A phenylalanine near the start of a helix, flanked by leucine and valine, marked a hydrophobic site with charged residues around its rim. The target was a Toprim domain-containing protein from a Candidatus Woesearchaeota archaeon, and the binder was a nanobody, numbered here sequentially along its chain. All structures and effects on binding were computed, and none was measured.

Target sequence: MHHQDYELLLSFLEKIKEEKTLIIVEGKKDKRALELRGIDINQIVLLGKPLFLVVEEIVQKIDEEHLPKRVVLLTDLDVEGRKLYSTLCQDLNTHGIQINNELRNFLSKNTKLKQIEGLTSYLSTLQH

Starting nanobody: EVQLVESGGGLVQAGGSLRLSCVASGINLDDSEIAWYRQPPGNERDWVATIFVIRKYYADSVKGRFTVSRDNAKNTLYLQMNSLEPEDTATYYCWDWPRRIWGQGTLVTVSS

Co-folded model of the target and the binder:
Amino acid sequence: MHHQDYELLLSFLEKIKEEKTLIIVEGKKDKRALELRGIDINQIVLLGKPLFLVVEEIVQKIDEEHLPKRVVLLTDLDVEGRKLYSTLCQDLNTHGIQINNELRNFLSKNTKLKQIEGLTSYLSTLQH
Amino acid sequence: EVQLVESGGGLVQAGGSLRLSCVASGINLDDSEIAWYRQPPGNERDWVATIFVIRKYYADSVKGRFTVSRDNAKNTLYLQMNSLEPEDTATYYCWDWPRRIWGQGTLVTVSS
């Protein structure tokens, strides 16, 4: 990864941390990596259950903790991940919740991170 | 018009197997999140299993015994139920989450 790309990634993570934006990730390794970068565990939502339950958790957290009605969604970038992204985006929008695409778009341009599972390895190198 | 029609229910002895079908019309199951729920007599509906694209999720009570699958050519959702127990007795429904549409249900009775 180019040095400027690394700095941009860090700036996305700092913005998420400062704004207390919910971030939705595929697996526990991604959650662990984000926690080590200082993201509050309460800002991290795991996929791994039916999408209607994921949406219910997001809506409930935003309401109870008075969080911004914006979320960052990090799904696998393959065909299945794009369908999942599209479906979540549609349903979250019906709740007035917008998805911030900047980080996902940044990651999609990095061929090394074509799948989000590669993000875990990448985020782990940032743990220093 | 979107319709979901369940079938395959019936009477089965404990330890037996049964395959339920949910035929969809008016939607493409390939892109939808579809779930199986069950309603035991006198109780509320409980979630059983969900399929979205290739992702499959199961309630703890049915893990390892039930398998959800989809046949896109027939636009049909299946629930393969193995090692059935009397507590699996319920009316089983399929549910399309994006449109909030339920099927009419199919009764499964498991006798000891």

## Mutant 1: W97A

The nanobody's Trp97, in CDR3, lay against target Leu51, Phe52, Val55, Thr87 and Asp91. Alanine was predicted to be strongly deleterious. No reliable binding mode emerged, probably because a methyl group could not cover the surface that the indole had buried.

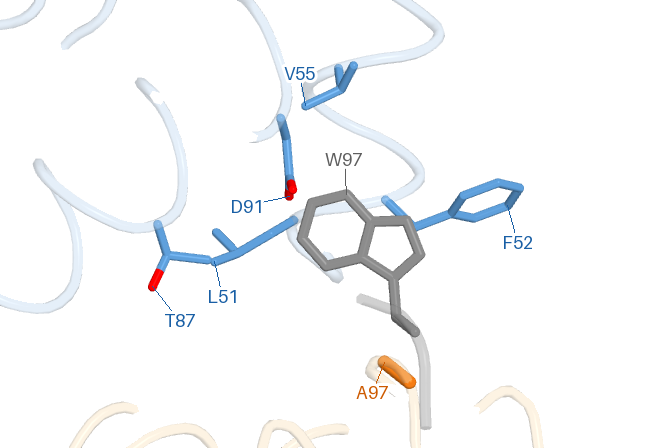
W97A near target Leu51, Phe52, Val55, Thr87 and Asp91, with the old side chain gray, the new one orange and the target blue. Only one of the repeated predictions is pictured each time, with dashes for its possible hydrogen bonds; the description keeps to bonds found in a majority of the models.

## Mutant 2: Y57M

Tyr57 in CDR2 rested on the target's Gly48–Lys49–Pro50 loop. The substitution was predicted to be neutral and was not kept. Methionine covered the same loop, suggesting that an aromatic ring was optional. Binder Arg55 traded its salt bridge with target Glu26 for backbone hydrogen bonds to Leu47 and Lys49.

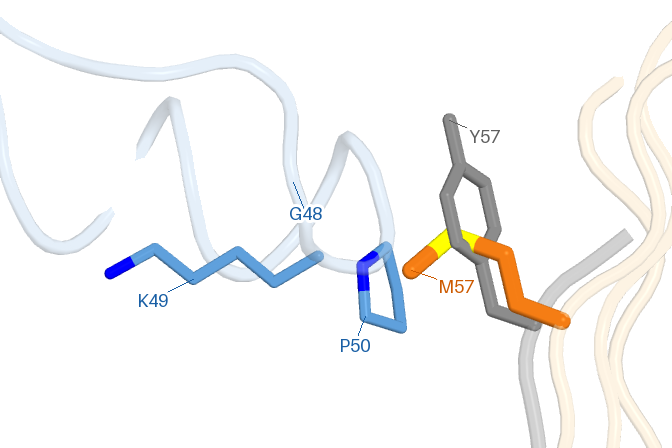
Y57M beside target Gly48, Lys49 and Pro50.

## Mutant 3: D30P/R100K

Binder Asp30 and Arg100 formed salt bridges with target Lys83 and Asp91, respectively. The double mutant was inferior by the score and could not be placed with confidence. Proline removed a charge and restricted the backbone, while lysine lacked arginine's forked hydrogen-bonding group; either could have been responsible.

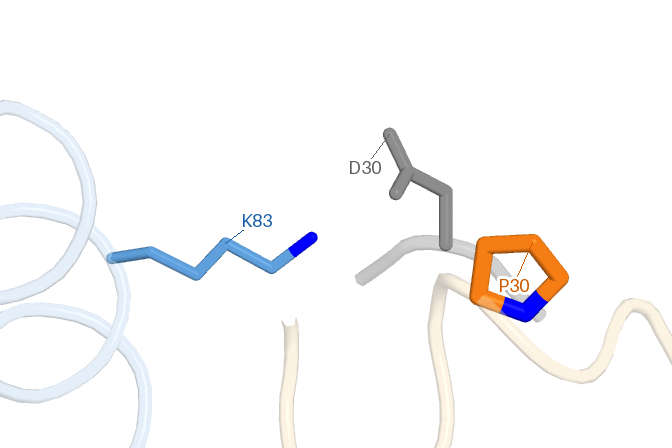
D30P near target Lys83.

## Mutant 4: R55K/R100T

Binder Arg55 paired with target Glu26 and touched Leu84, while Arg100 paired with Asp91. Predicted affinity decreased sharply, leaving no dependable model of the complex. Threonine could not form a salt bridge, and lysine may have imitated arginine poorly.

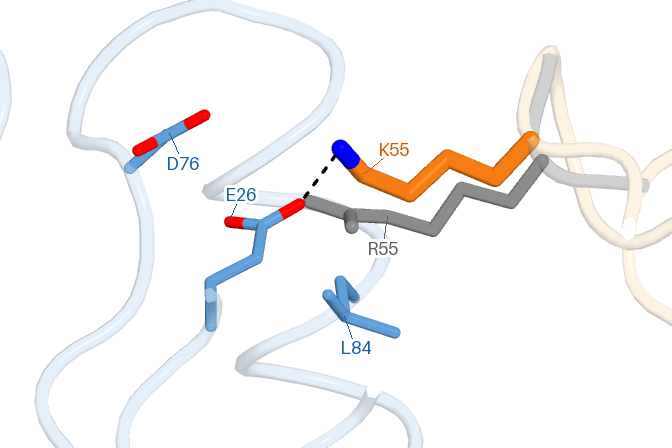
R55K near target Glu26, Asp76 and Leu84.

## Mutant 5: V53N/Y57E

Binder Val53 contacted target Glu80 and Lys83, and Tyr57 covered the Gly48–Pro50 loop. Together, the substitutions were predicted to impair binding severely. The docking became uncertain, perhaps because both put polar groups where nonpolar packing had been.

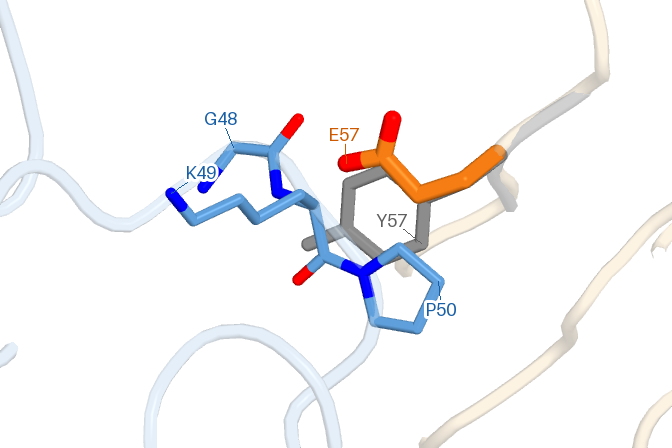
Y57E, overlaid on the earlier pose, with target Gly48, Lys49 and Pro50.

## Mutant 6: I54S

Ile54 in CDR2 leaned against target Glu80. Serine was expected to enhance affinity greatly, and this mutant became the running best. Its hydroxyl made a hydrogen bond to Glu80, so the likely benefit was a polar partner for a carboxylate that had faced hydrocarbon.

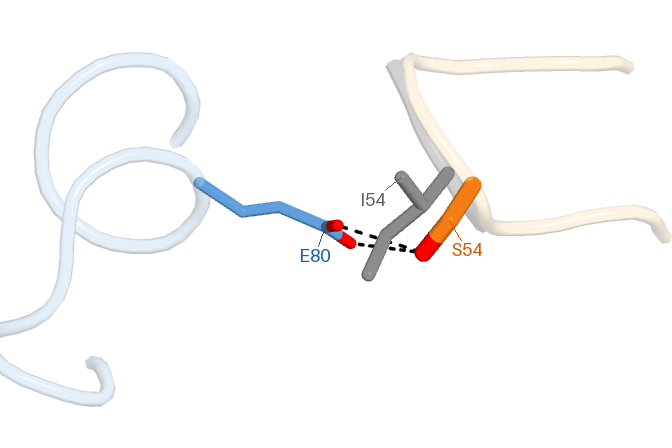
I54S beside target Glu80.

## Mutant 7: V53I/W97A

In the running best, Val53 touched target Glu80, and Trp97 covered the patch around Leu51 and Phe52. This combination was predicted to be deleterious. Ile53 also reached target Lys83, and binder Arg55 gained salt bridges to Asp76 and Asp78. However, Ala97 made no lasting contact, and binder Glu33 lost its hydrogen bond to the target's Phe52 backbone. As with mutant 1, the missing indole was the probable cause.

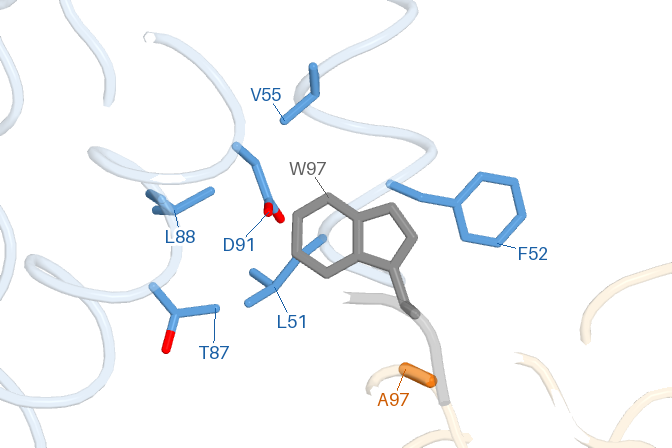
W97A near target Leu51, Phe52, Val55, Thr87, Leu88 and Asp91.

## Mutant 8: P98L

Pro98 in CDR3 only grazed target Thr87. With leucine, predicted affinity decreased. The new side chain did pack against Thr87, so contacts did not explain the loss; proline may have been shaping the loop that carried Trp97.

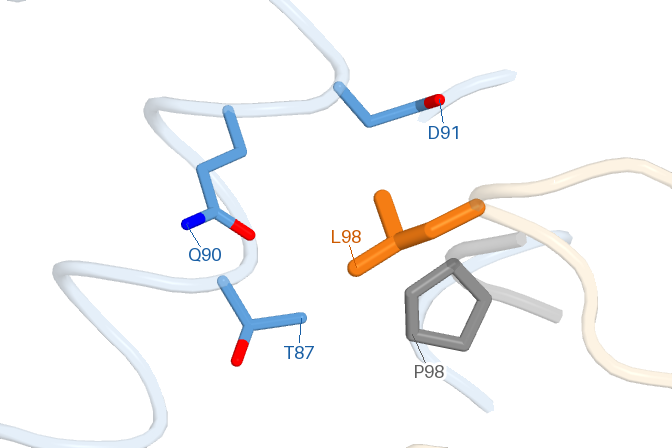
P98L near target Thr87, Gln90 and Asp91.

## Mutant 9: D31S/S54V

Binder Asp31 formed a salt bridge with target Lys83, and Ser54 hydrogen-bonded to Glu80. The mutant was far inferior by the score. Ser31 scarcely reached Lys83, binder Asp30 also lost its bridge to that lysine, and Val54 merely packed against Glu80. Both target charges had lost polar partners, a plausible reason for the decline.

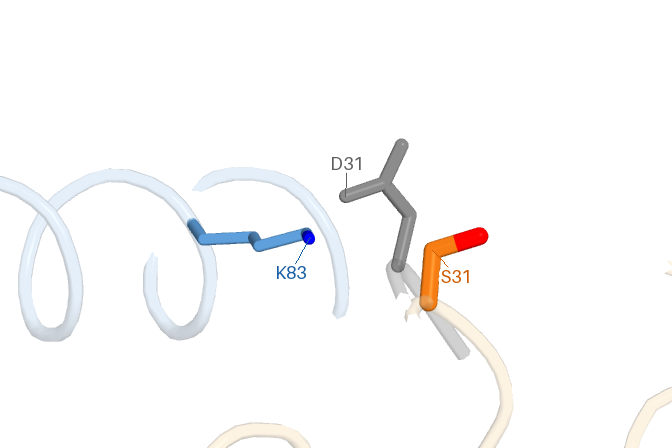
D31S beside target Lys83.

## Mutant 10: T50K

The nanobody's Thr50 sat against target Pro50. Lysine was expected to reduce affinity. It hydrogen-bonded to the backbone of target Leu47 and Lys49, but the nanobody shifted, breaking the salt bridges to Lys83 and the bond from Glu33 to the target's Phe52 backbone. The long side chain apparently fitted only at the expense of existing interactions.

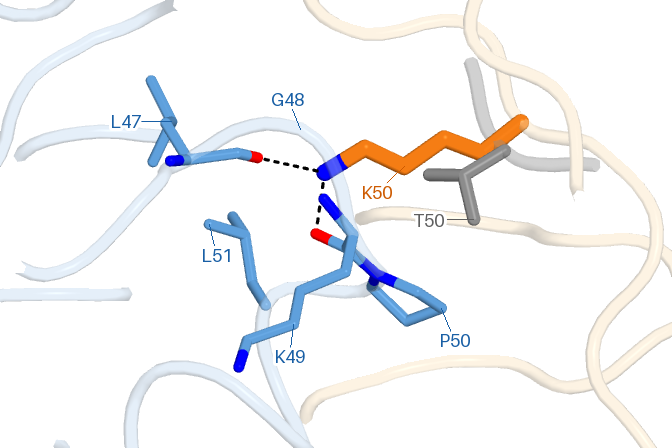
T50K, with the old binder overlaid on the new pose, beside target Leu47 through Leu51.

## Mutant 11: V53I/Y57F

Binder Val53 touched target Glu80, while Tyr57 lay on the Gly48–Pro50 loop. The pair was predicted to improve binding and joined Ser54 in the running best. Ile53 extended to target Lys83 and Leu84, and Phe57 kept the loop contacts. Binder Arg55 exchanged salt bridges with Glu26 and Glu80 for backbone hydrogen bonds to Leu47 and Lys49, much as in the neutral mutant 2. Fuller packing may have helped, although neither substitution was tested alone.

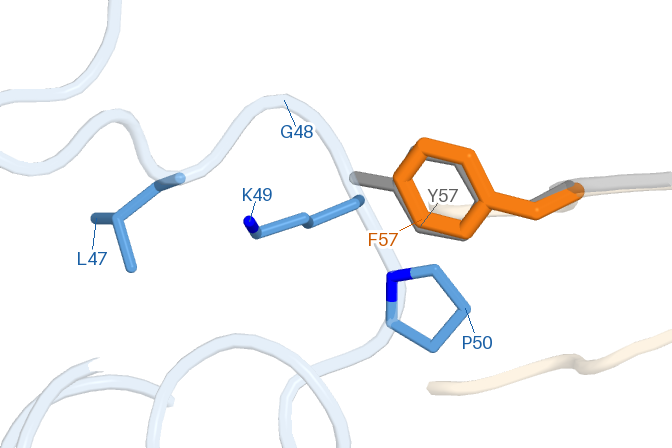
Y57F beside target Leu47, Gly48, Lys49 and Pro50.

## Mutant 12: W97A

With CDR2 remodelled, binder Trp97 still contacted target Leu51, Phe52, Val55, Thr87 and Asp91. Predicted affinity fell steeply with alanine. No credible pose was found, suggesting that the CDR2 gains could not replace the tryptophan.

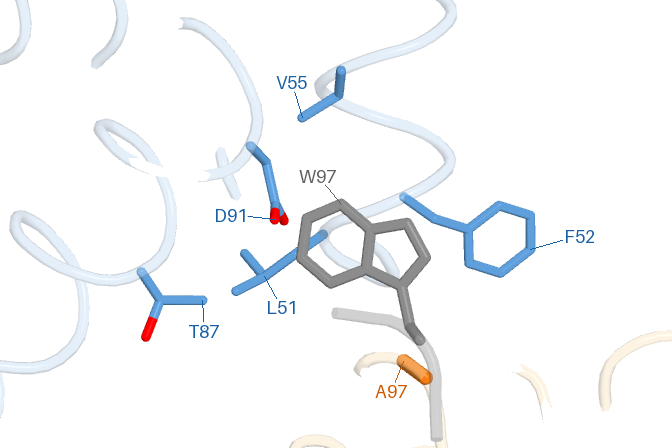
W97A near target Leu51, Phe52, Val55, Thr87 and Asp91.

## Mutant 13: K56I

Lys56 in CDR2 had no persistent contact with the target. Isoleucine was predicted to be neutral, and the running best stood. It too stayed clear of the target, which probably explained the indifference.

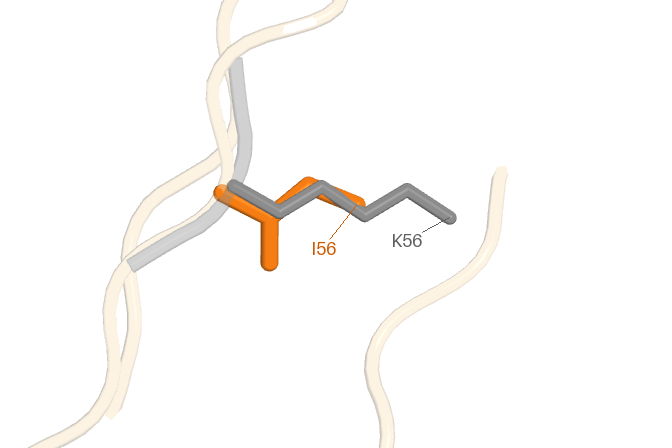
K56I, with no target residue close enough to draw.

## Mutant 14: S54D/R55E

Binder Ser54 hydrogen-bonded to target Glu80, while Arg55 bonded to the Leu47 and Lys49 backbone and touched Leu84. The substitutions were expected to reduce affinity drastically. The complex could not be modelled reliably. Both carboxylates lacked the original side chains' hydrogen-bond donors and were probably repelled by the acidic surface around Glu80.

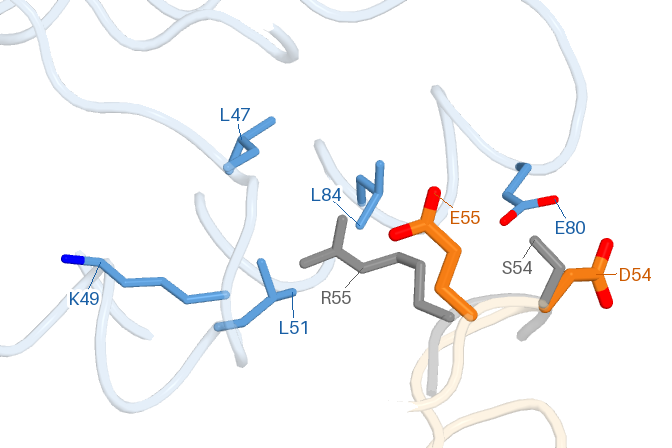
S54D/R55E, overlaid on the earlier pose, with target Leu47, Lys49, Leu51, Glu80 and Leu84.

## Mutant 15: D31K/R100G

Binder Asp31 and Arg100 made salt bridges to target Lys83 and Asp91, respectively. Replacing both was predicted to impair binding. Neither new residue held a contact, and binder Phe52 and Ile53 lost packing against Lys83 and Leu84, respectively. The broken charge pairs probably loosened the fit, though their separate contributions were unresolved.

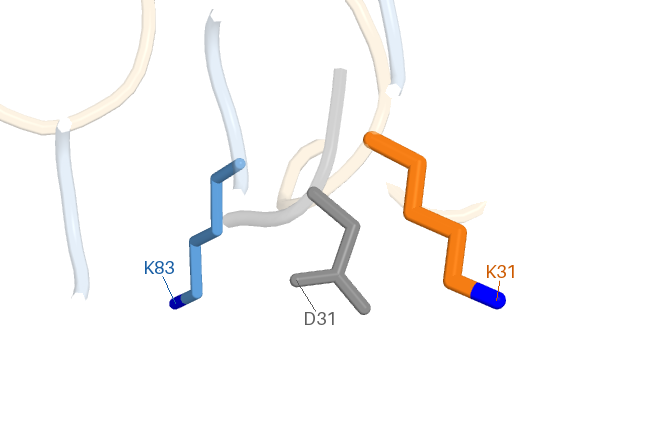
D31K near target Lys83.

## Mutant 16: S32V/P98L

Neither Ser32 nor Pro98 of the nanobody consistently touched the target. The double substitution was predicted to be highly deleterious. Val32 remained out of contact, Leu98 met target Gln90, and binder Ile53 lost Leu84. These small changes hardly explained the result, but altered loop shape was possible, given the earlier setback with P98L alone.

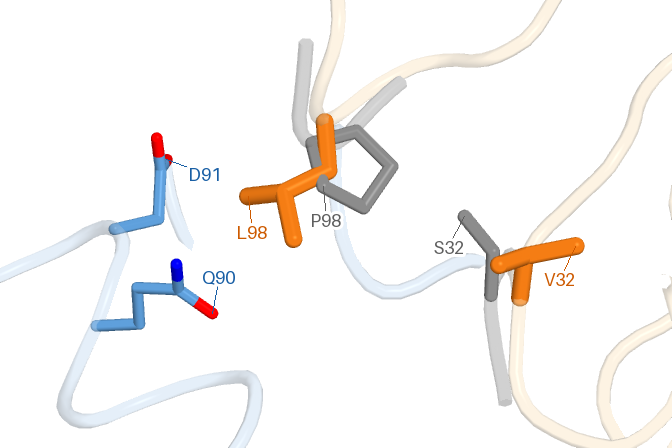
S32V/P98L near target Gln90 and Asp91.

## The resulting design

The overall best was mutant 11, carrying V53I/I54S/Y57F. It was far superior to the starting nanobody by the score, and its interface was modelled with moderate confidence.

Final nanobody: EVQLVESGGGLVQAGGSLRLSCVASGINLDDSEIAWYRQPPGNERDWVATIFISRKFYADSVKGRFTVSRDNAKNTLYLQMNSLEPEDTATYYCWDWPRRIWGQGTLVTVSS

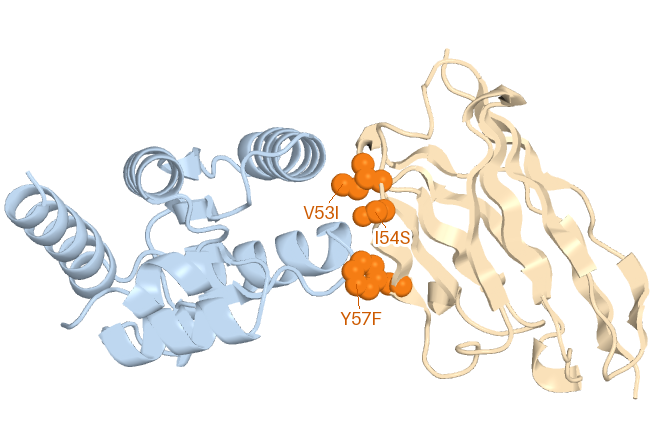
The final complex, with the target pale blue, the nanobody pale orange and the substituted side chains as orange spheres.

## What the target wanted

The predictions favored a large aromatic side chain, Trp97, over target Leu51, Phe52 and Val55, and a small hydrogen-bond donor, Ser54, at Glu80. The preferred design also placed nonpolar Ile53 against Lys83 and Leu84, with Phe57 and compact Thr50 on the loop around Pro50. Binder Asp31 and Arg100 complemented target Lys83 and Asp91, and Arg55 bonded to the loop backbone, although these were only changed in combinations. Binder Glu33, Trp47, Phe52 and Trp95 completed the interface but were never varied.

The predictions argued against alanine at binder position 97, leucine in place of Pro98, lysine at 50, branched hydrophobic residues at 54, and combinations that broke the salt bridges or put acidic residues at 54, 55 or 57. New contacts did not ensure a predicted gain, especially when they displaced existing ones.